The target was a bacterial protein containing a DUF1579 domain, and the sequence used may represent just one domain of it.

Target sequence: MTHTFLLEEGTWSARGFLVDNDGVRNPVEGQVTTTHAEDQWMHEGYMRVLAFPPVELSSIYEIVPFHEGSDITQWKSVNPVLGELSGTFTLVDDSILSVYHSPDGTYVGTEYLRKVSPDVYQNRGVLTSSANRVSSWCVELIRTKSGS

The starting design was a 93-residue minibinder: MRVTIQVSPDLTIEIVHRRNDDDDDYYDLLLFREYDSDSSNRTPDGTATFPRDEDDDAALRNALRIALSFFLGFVFSSDEIEDIIDEIMEELQ

Structure prediction before any mutation:
């Protein structure tokens, strides 16, 4: 299965909801842009949690480009509180799967991105600490700009 | 008015009181990783903006709780967040 999210340059909008550790659902919206440099892919943008007040958090991912013939790669992202998150992206048929952790391994996250069409992905994920949910999310990603 | 709270060696919260063109009072709550005390402008890693209501301390505390829970809830307990809120409220007085 060919993929467009992450594997092609472009800009995507995000819309859905995030559930906090108390089980409270908050609408979210955001935007991310993927660019491909020769030795590093960048995936950066923001997510806005539509609570009262609205809260906006920036995100920056540094992704090792997929080698030709490889279905897995590594990424890093700086979290303001948890430090540098480290994880993998693994291509599995119609989905991109990710597992990641905080530097000391206390926080572990997992998510998938399922291709619905070249311009639409579904994203589901959870971040846990000590077997407890910190947050979970259900987001639809819609491509708004192609890189080329 | 600006209140700065260093919540860890690498993590700083700022609260800035602002007034817009319509004379409305509001607060900007800003999260910074690796705070730099130079006068240069820095892009915050997190932001929240909410109205200032001098007559409703409970509403202000609730707004701070919501925003700080998203900023800090990964690592800081609810009790620690309440302590940070108390410090902010004391400084704003």
């Amino acid at each position: 299965m060919t993929h467009t999210f992450l594997l092609e340059e472009g800009t995507w909008s995000a819309r859905g909801f995030l559930v906090d550790n108390d089980g409270v659902r908050n609408p979210v919206e955001g935007q991310v842009t993927t660019t491909h440099a020769e030795d590093q892919w960048m995936h950066e943008g923001y997510m806005r949690v539509l609570a009262f007040p609205p809260v906006e958090l920036s995100s920056i991912y540094e992704i090792v480009p997929f080698h030709e013939g490889s279905d897995i790669t590594q990424w890093k992202s700086v979290n303001p509180v948890l430090g540098e998150l480290s994880g993998t992206f693994t291509l599995v048929d119609d989905s991109i799967l990710s597992v990641y952790h905080s530097p000391d391994g206390t926080y572990v996250g997992t998510e998938y991105l399922r291709k619905v069409s070249p311009d639409v992905y579904q994203n589901r994920g959870v971040l846990t600490s000590s077997a407890n949910r910190v947050s979970s999310w259900c987001v639809e990603l819609i491509r708004t700009k192609s890189g080329s | 008015m600006r209140v700065t709270i260093q919540v860890s060696p690498d993590l700083t919260i700022e609260i800035v009181h602002r007034r817009n063109d319509d004379d409305d009072d509001y607060y900007d709550l800003l999260l910074f990783r690796e705070y730099d005390s130079d006068s240069s402008n820095r892009t915050p890693d997190g932001t929240a903006t909410f109205p200032r209501d001098e007559d409703d301390d409970a509403a202000l505390r609730n707004a701070l709780r919501i925003a700080l829970s998203f900023f800090l809830g990964f690592v800081f307990s609810s009790d620690e967040i309440e302590d940070i809120i108390d410090e902010i409220m004391e400084e704003l007085q």

The site lay along an exposed strand of the target, around V55 to S58, with nonpolar loops at A51 to P54 and P80 to G83. The binder's fourth strand paired with this edge, and its first helix lay across the neighboring side chains. All structures and binding outcomes here came from computational prediction, and none was measured in an assay.

## Variant 1: R33V

Binder loop residue R33 rested on target P80 and hydrogen-bonded to the backbone of N79 and P80. Compared with the starting design, R33V was predicted to give a poorer binder. No reliable pose emerged. Valine was probably too short to reach along the target loop.

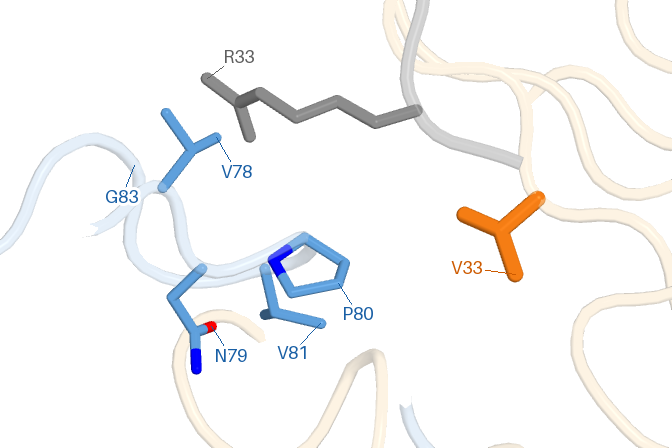
R33V, laid onto the earlier pose near target N79, P80 and V81, with the old side chain gray, the new one orange and target residues blue. Throughout, dashed lines are the polar contacts of just the one model drawn; the text counts only contacts that most of the models share.

## Variant 2: L11T

L11, on the binder's second strand, only grazed target P80 and V81. The L11T variant's predicted binding was judged worse, and its placement was uncertain. So light a contact explained little, though a smaller, polar threonine may have given less support to the binder's own packing.

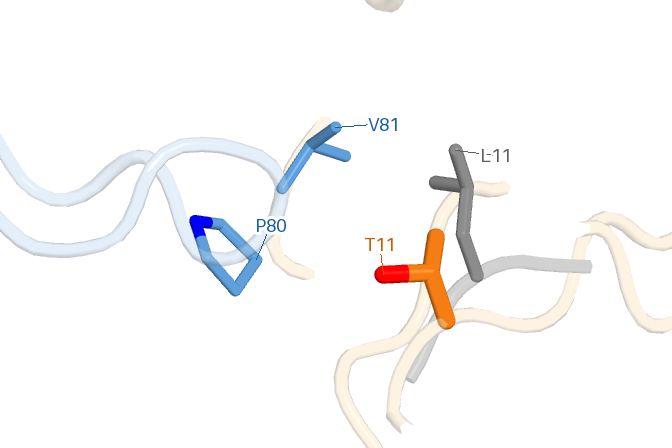
L11T beside target P80 and V81.

## Variant 3: V75W

V75, in the loop after the binder's first helix, sat against target V81. With V75W, the modelled grip was loosened greatly, and the binder had no dependable pose. The bulky indole probably did not fit a space that suited valine.

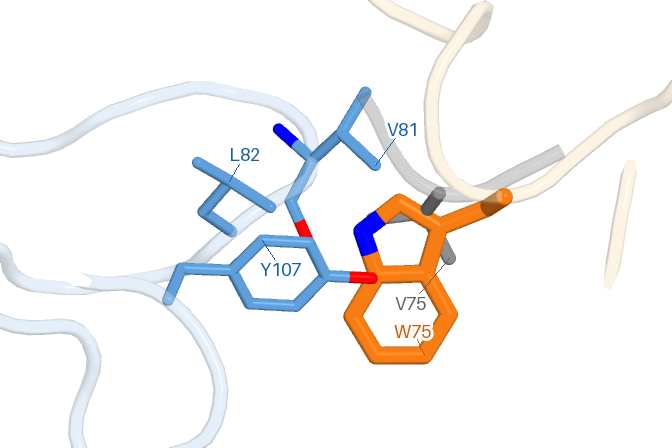
V75W with target V81, L82 and Y107.

## Variant 4: V75P

The same valine, touching target V81, was next replaced by proline. V75P was expected to leave a poorer binder than the working design, again without a clear pose. Proline is small but restricts the backbone, so both results suggested that this loop was sensitive to shape as well as size.

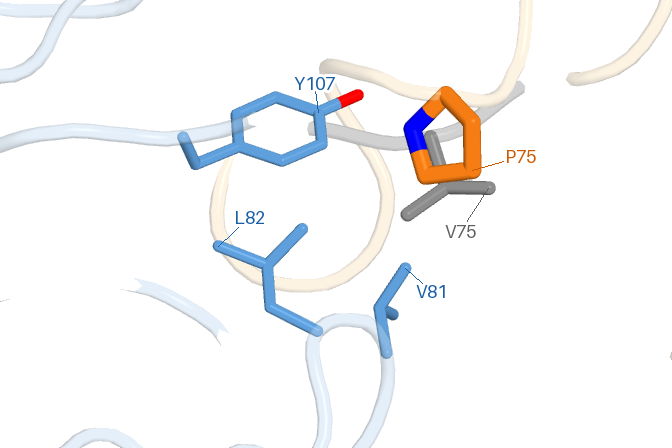
V75P with target V81, L82 and Y107.

## Variant 5: F50Y

F50, on the binder's pairing strand, leaned on target P53. Predicted binding for F50Y was judged worse, and the complex could not be modelled with confidence. The added hydroxyl may have found no partner in nonpolar surroundings.

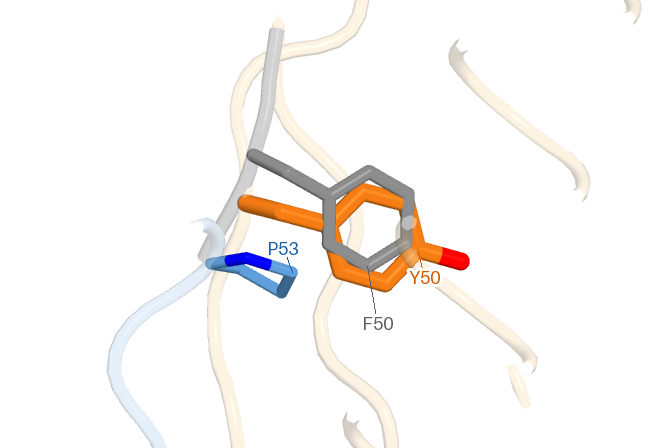
F50Y next to target P53.

## Variant 6: F71Y

Binder helix residue F71 lay against target V55 and L57. Replacing it with tyrosine tightened the predicted grip, and F71Y entered the working design.

Y71 touched target L57 and P80 and hydrogen-bonded to the backbone of S58. The pose also shifted. Binder L11 settled onto P80 and D45 onto V78, while T47 took over the backbone pairing with S58 from D45. Binder R33 lost its hydrogen bonds to N79 and P80. Tyrosine probably suited this spot because its ring could cover nonpolar side chains while its hydroxyl reached the strand's backbone.

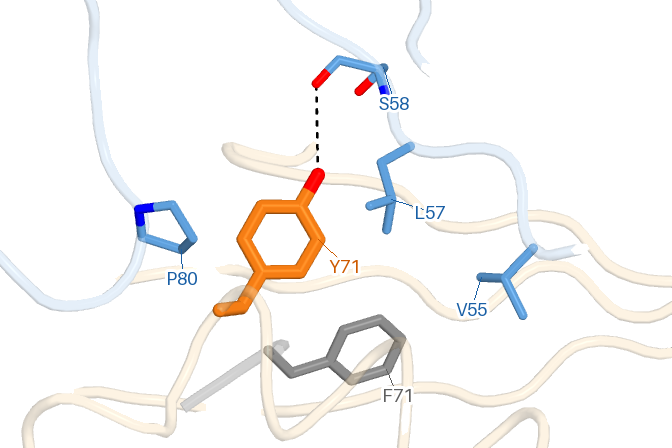
F71Y among target V55, L57, S58 and P80.

## Variant 7: T49K

In the shifted pose, binder T49 paired backbone to backbone with target E56. T49K was predicted to make a better binder and was carried forward.

K49 kept that pairing. Elsewhere, binder Y71 gained a hydrogen bond to target S58, and G73 lost one to N21. Lysine's positive charge may have complemented the acidic E56, although no salt bridge appeared.

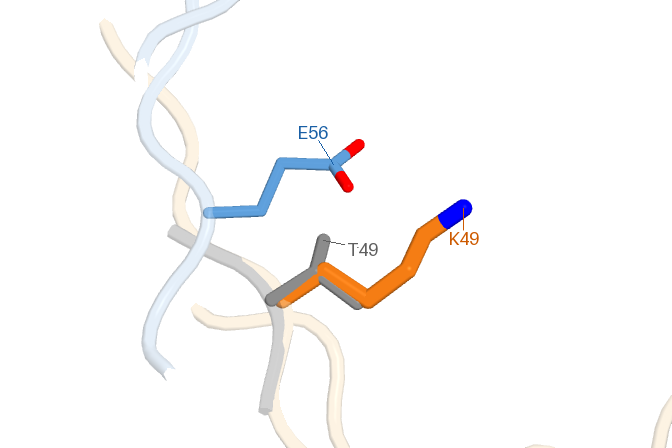
T49K opposite target E56.

## Variant 8: R33M, P51M and G73N

Three binder positions changed together. R33 now lay on target P80 and G83 and hydrogen-bonded to the backbone of V81, P51 rested on target P53, and G73 had no lasting contact. This variant's computed binding was judged far worse, with no trustworthy pose.

Losing arginine's polar tip, proline's rigidity or glycine's backbone freedom could each have mattered, and the effect could not be assigned to any one replacement.

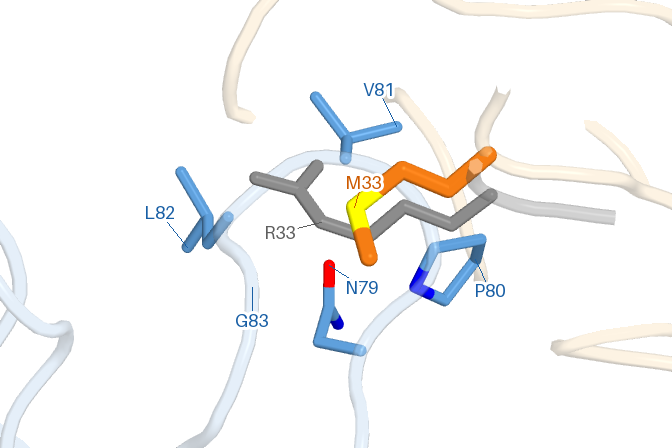
R33M, one of the three replacements, along target N79 to G83.

## Variant 9: T47E

Binder T47 paired with the backbone of target S58 and made further hydrogen bonds to that residue. T47E tightened the modelled hold and joined the working design.

E47 retained only the backbone pairing, and binder Y71 gave up its recently gained bond to S58 while keeping the one to its backbone. The contacts did not explain the improvement, but they suggested that threonine's hydroxyl was dispensable.

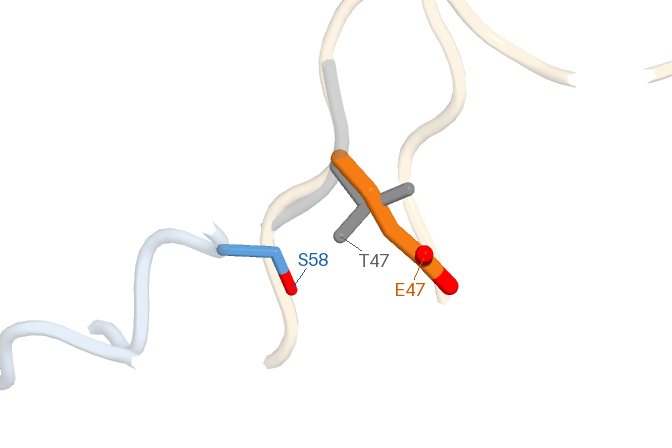
T47E opposite target S58.

## Variant 10: D23G, R42Q and F70Y

Binder D23 and R42 made no persistent contact with the target, whereas F70, on the helix, covered target M47 and L57. Together, the three replacements were predicted to yield a better binder, and all were kept.

G23 and Q42 remained out of steady contact, Y70 covered the same two residues, and binder F74 gained a contact with target V81. A small adjustment of the fit was possible, but this variant could not show which replacement was responsible.

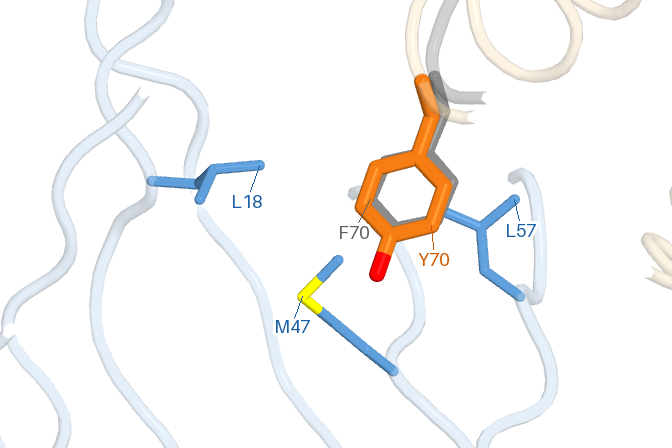
F70Y, one of the three replacements, near target L18, M47 and L57.

## Variant 11: L72I

L72, at the end of the binder helix, just brushed target V81. The L72I variant was judged better in predicted binding and became the working design.

I72 sat properly against V81. The backbone of binder Y71 gained a hydrogen bond to target N79, and F74 also came to rest on N79. Isoleucine branches closer to the backbone than leucine, which probably let this end of the helix nestle against the target loop.

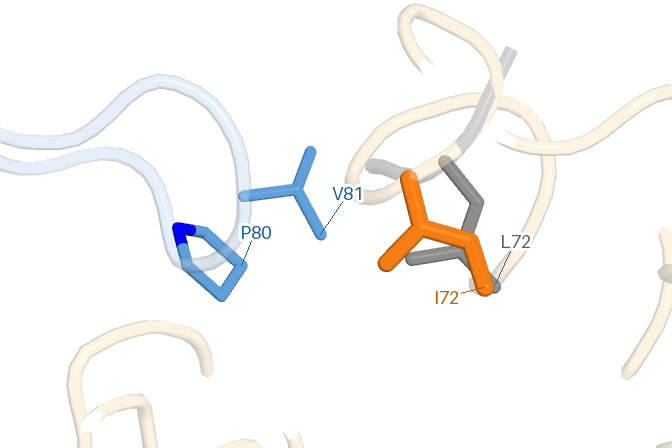
L72I beside target P80 and V81.

## Variant 12: I66Q

Binder I66 pressed against target V49 and V55. Changing it to glutamine loosened the predicted grip sharply.

Q66 only skimmed target V49, A51, P53 and V55. Farther away, binder L11 lost its contact with V81, and Y71 and F74 lost theirs with N79. A polar amide was probably a poor match for the two valines, and the weaker seating appeared to spread along the helix.

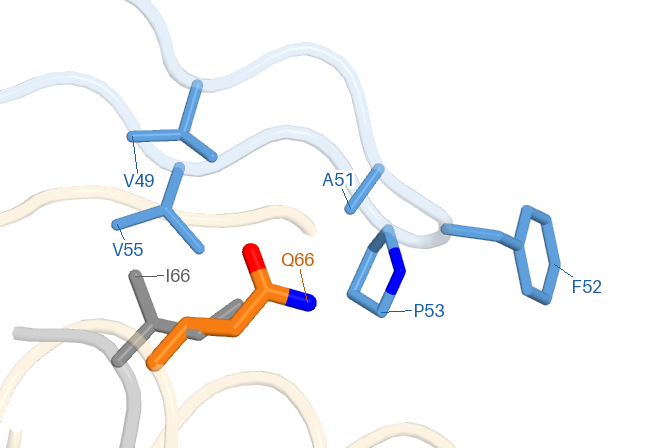
I66Q among target V49, A51, F52, P53 and V55.

## Variant 13: A63R

A63, one helical turn earlier in the binder, lay against target P53. A63R was expected to leave a much poorer binder, and no convincing pose was found. The helix probably approached the proline too closely to accommodate a long, charged side chain.

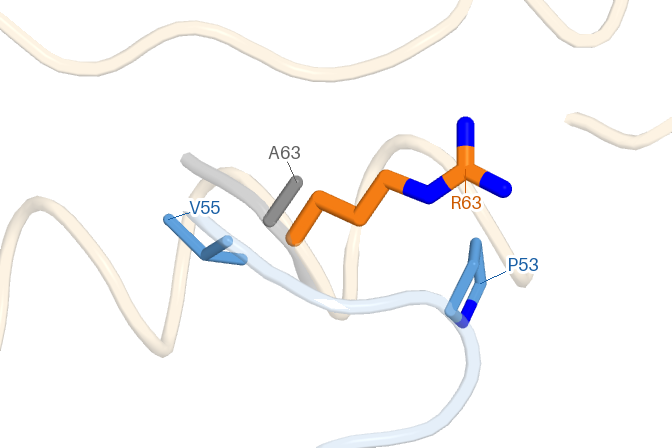
A63R near target P53 and V55.

## Variant 14: Y70H

Binder Y70 spanned target M47 and L57. Predicted binding for Y70H was judged roughly equivalent, and the working design kept tyrosine.

H70 touched only L57, while binder Y71 lost its contact with L57 and F74 its contact with V134. The smaller ring apparently sufficed, although the contacts did not show why these losses cost so little.

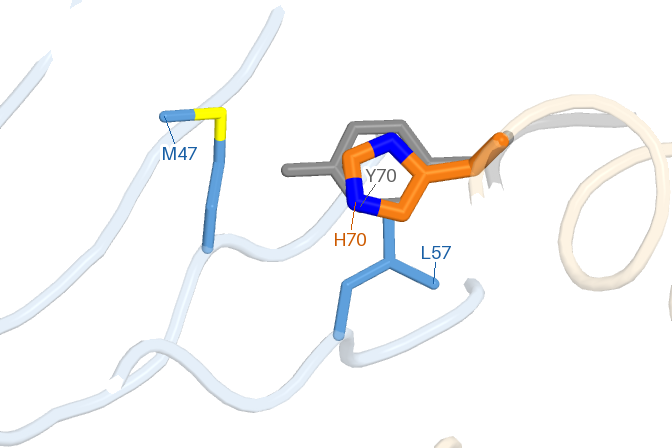
Y70H with target M47 and L57.

## Variant 15: Y70F

Y70, still on target M47 and L57, was changed back to phenylalanine. The modelled grip stayed about as it was, so tyrosine remained.

F70 touched the same two residues. The hydroxyl therefore seemed unimportant here, which cast doubt on F70Y as the source of the gain in variant 10.

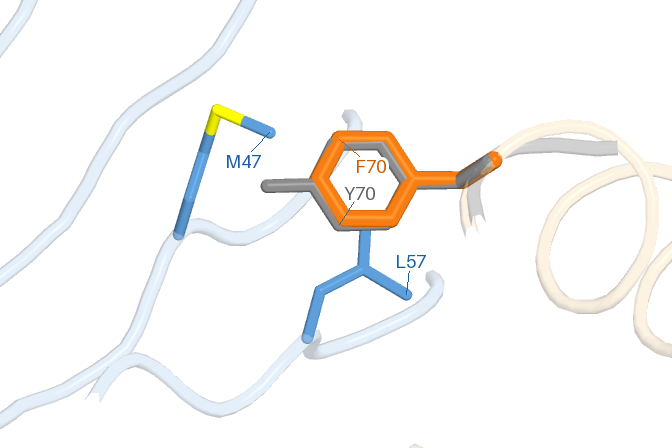
Y70F with target M47 and L57.

## The resulting design

The best design overall came from variant 11 and carried D23G, R42Q, T47E, T49K, F70Y, F71Y and L72I. It was predicted to bind far better than the starting design, with a confidently modelled interface.

Final sequence: MRVTIQVSPDLTIEIVHRRNDDGDDYYDLLLFREYDSDSSNQTPDGEAKFPRDEDDDAALRNALRIALSYYIGFVFSSDEIEDIIDEIMEELQ

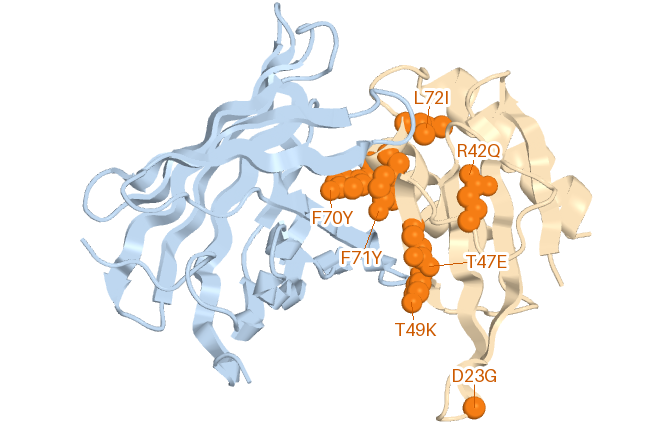
The final complex, with the target pale blue, the binder pale orange and side chains that differ from the start as orange spheres.

## What the predictions favored

The predictions favored a binder strand paired with the target's exposed edge, with binder positions 47 and 49 meeting target S58 and E56. Those bonds used the backbone, and glutamate and lysine were the preferred side chains of those tried.

Beside the strand, they favored a closely fitted, largely nonpolar helix face: small A63 against target P53, aliphatic I66 on V49 and V55, and an aromatic ring at 70 over L57. Tyrosine was preferred at binder position 71, where its hydroxyl could reach the target backbone, and isoleucine at 72, against V81. Binder F74, never varied, lay among target N79, V81, L82, Y107, L127 and V134. Binder L11, R33 and V75 helped enclose the target's P80 loop.

The predictions disfavored a large, charged residue at binder position 63, a polar amide at 66, tryptophan or proline at 75, an added hydroxyl at 50, and shorter side chains at 11 and 33.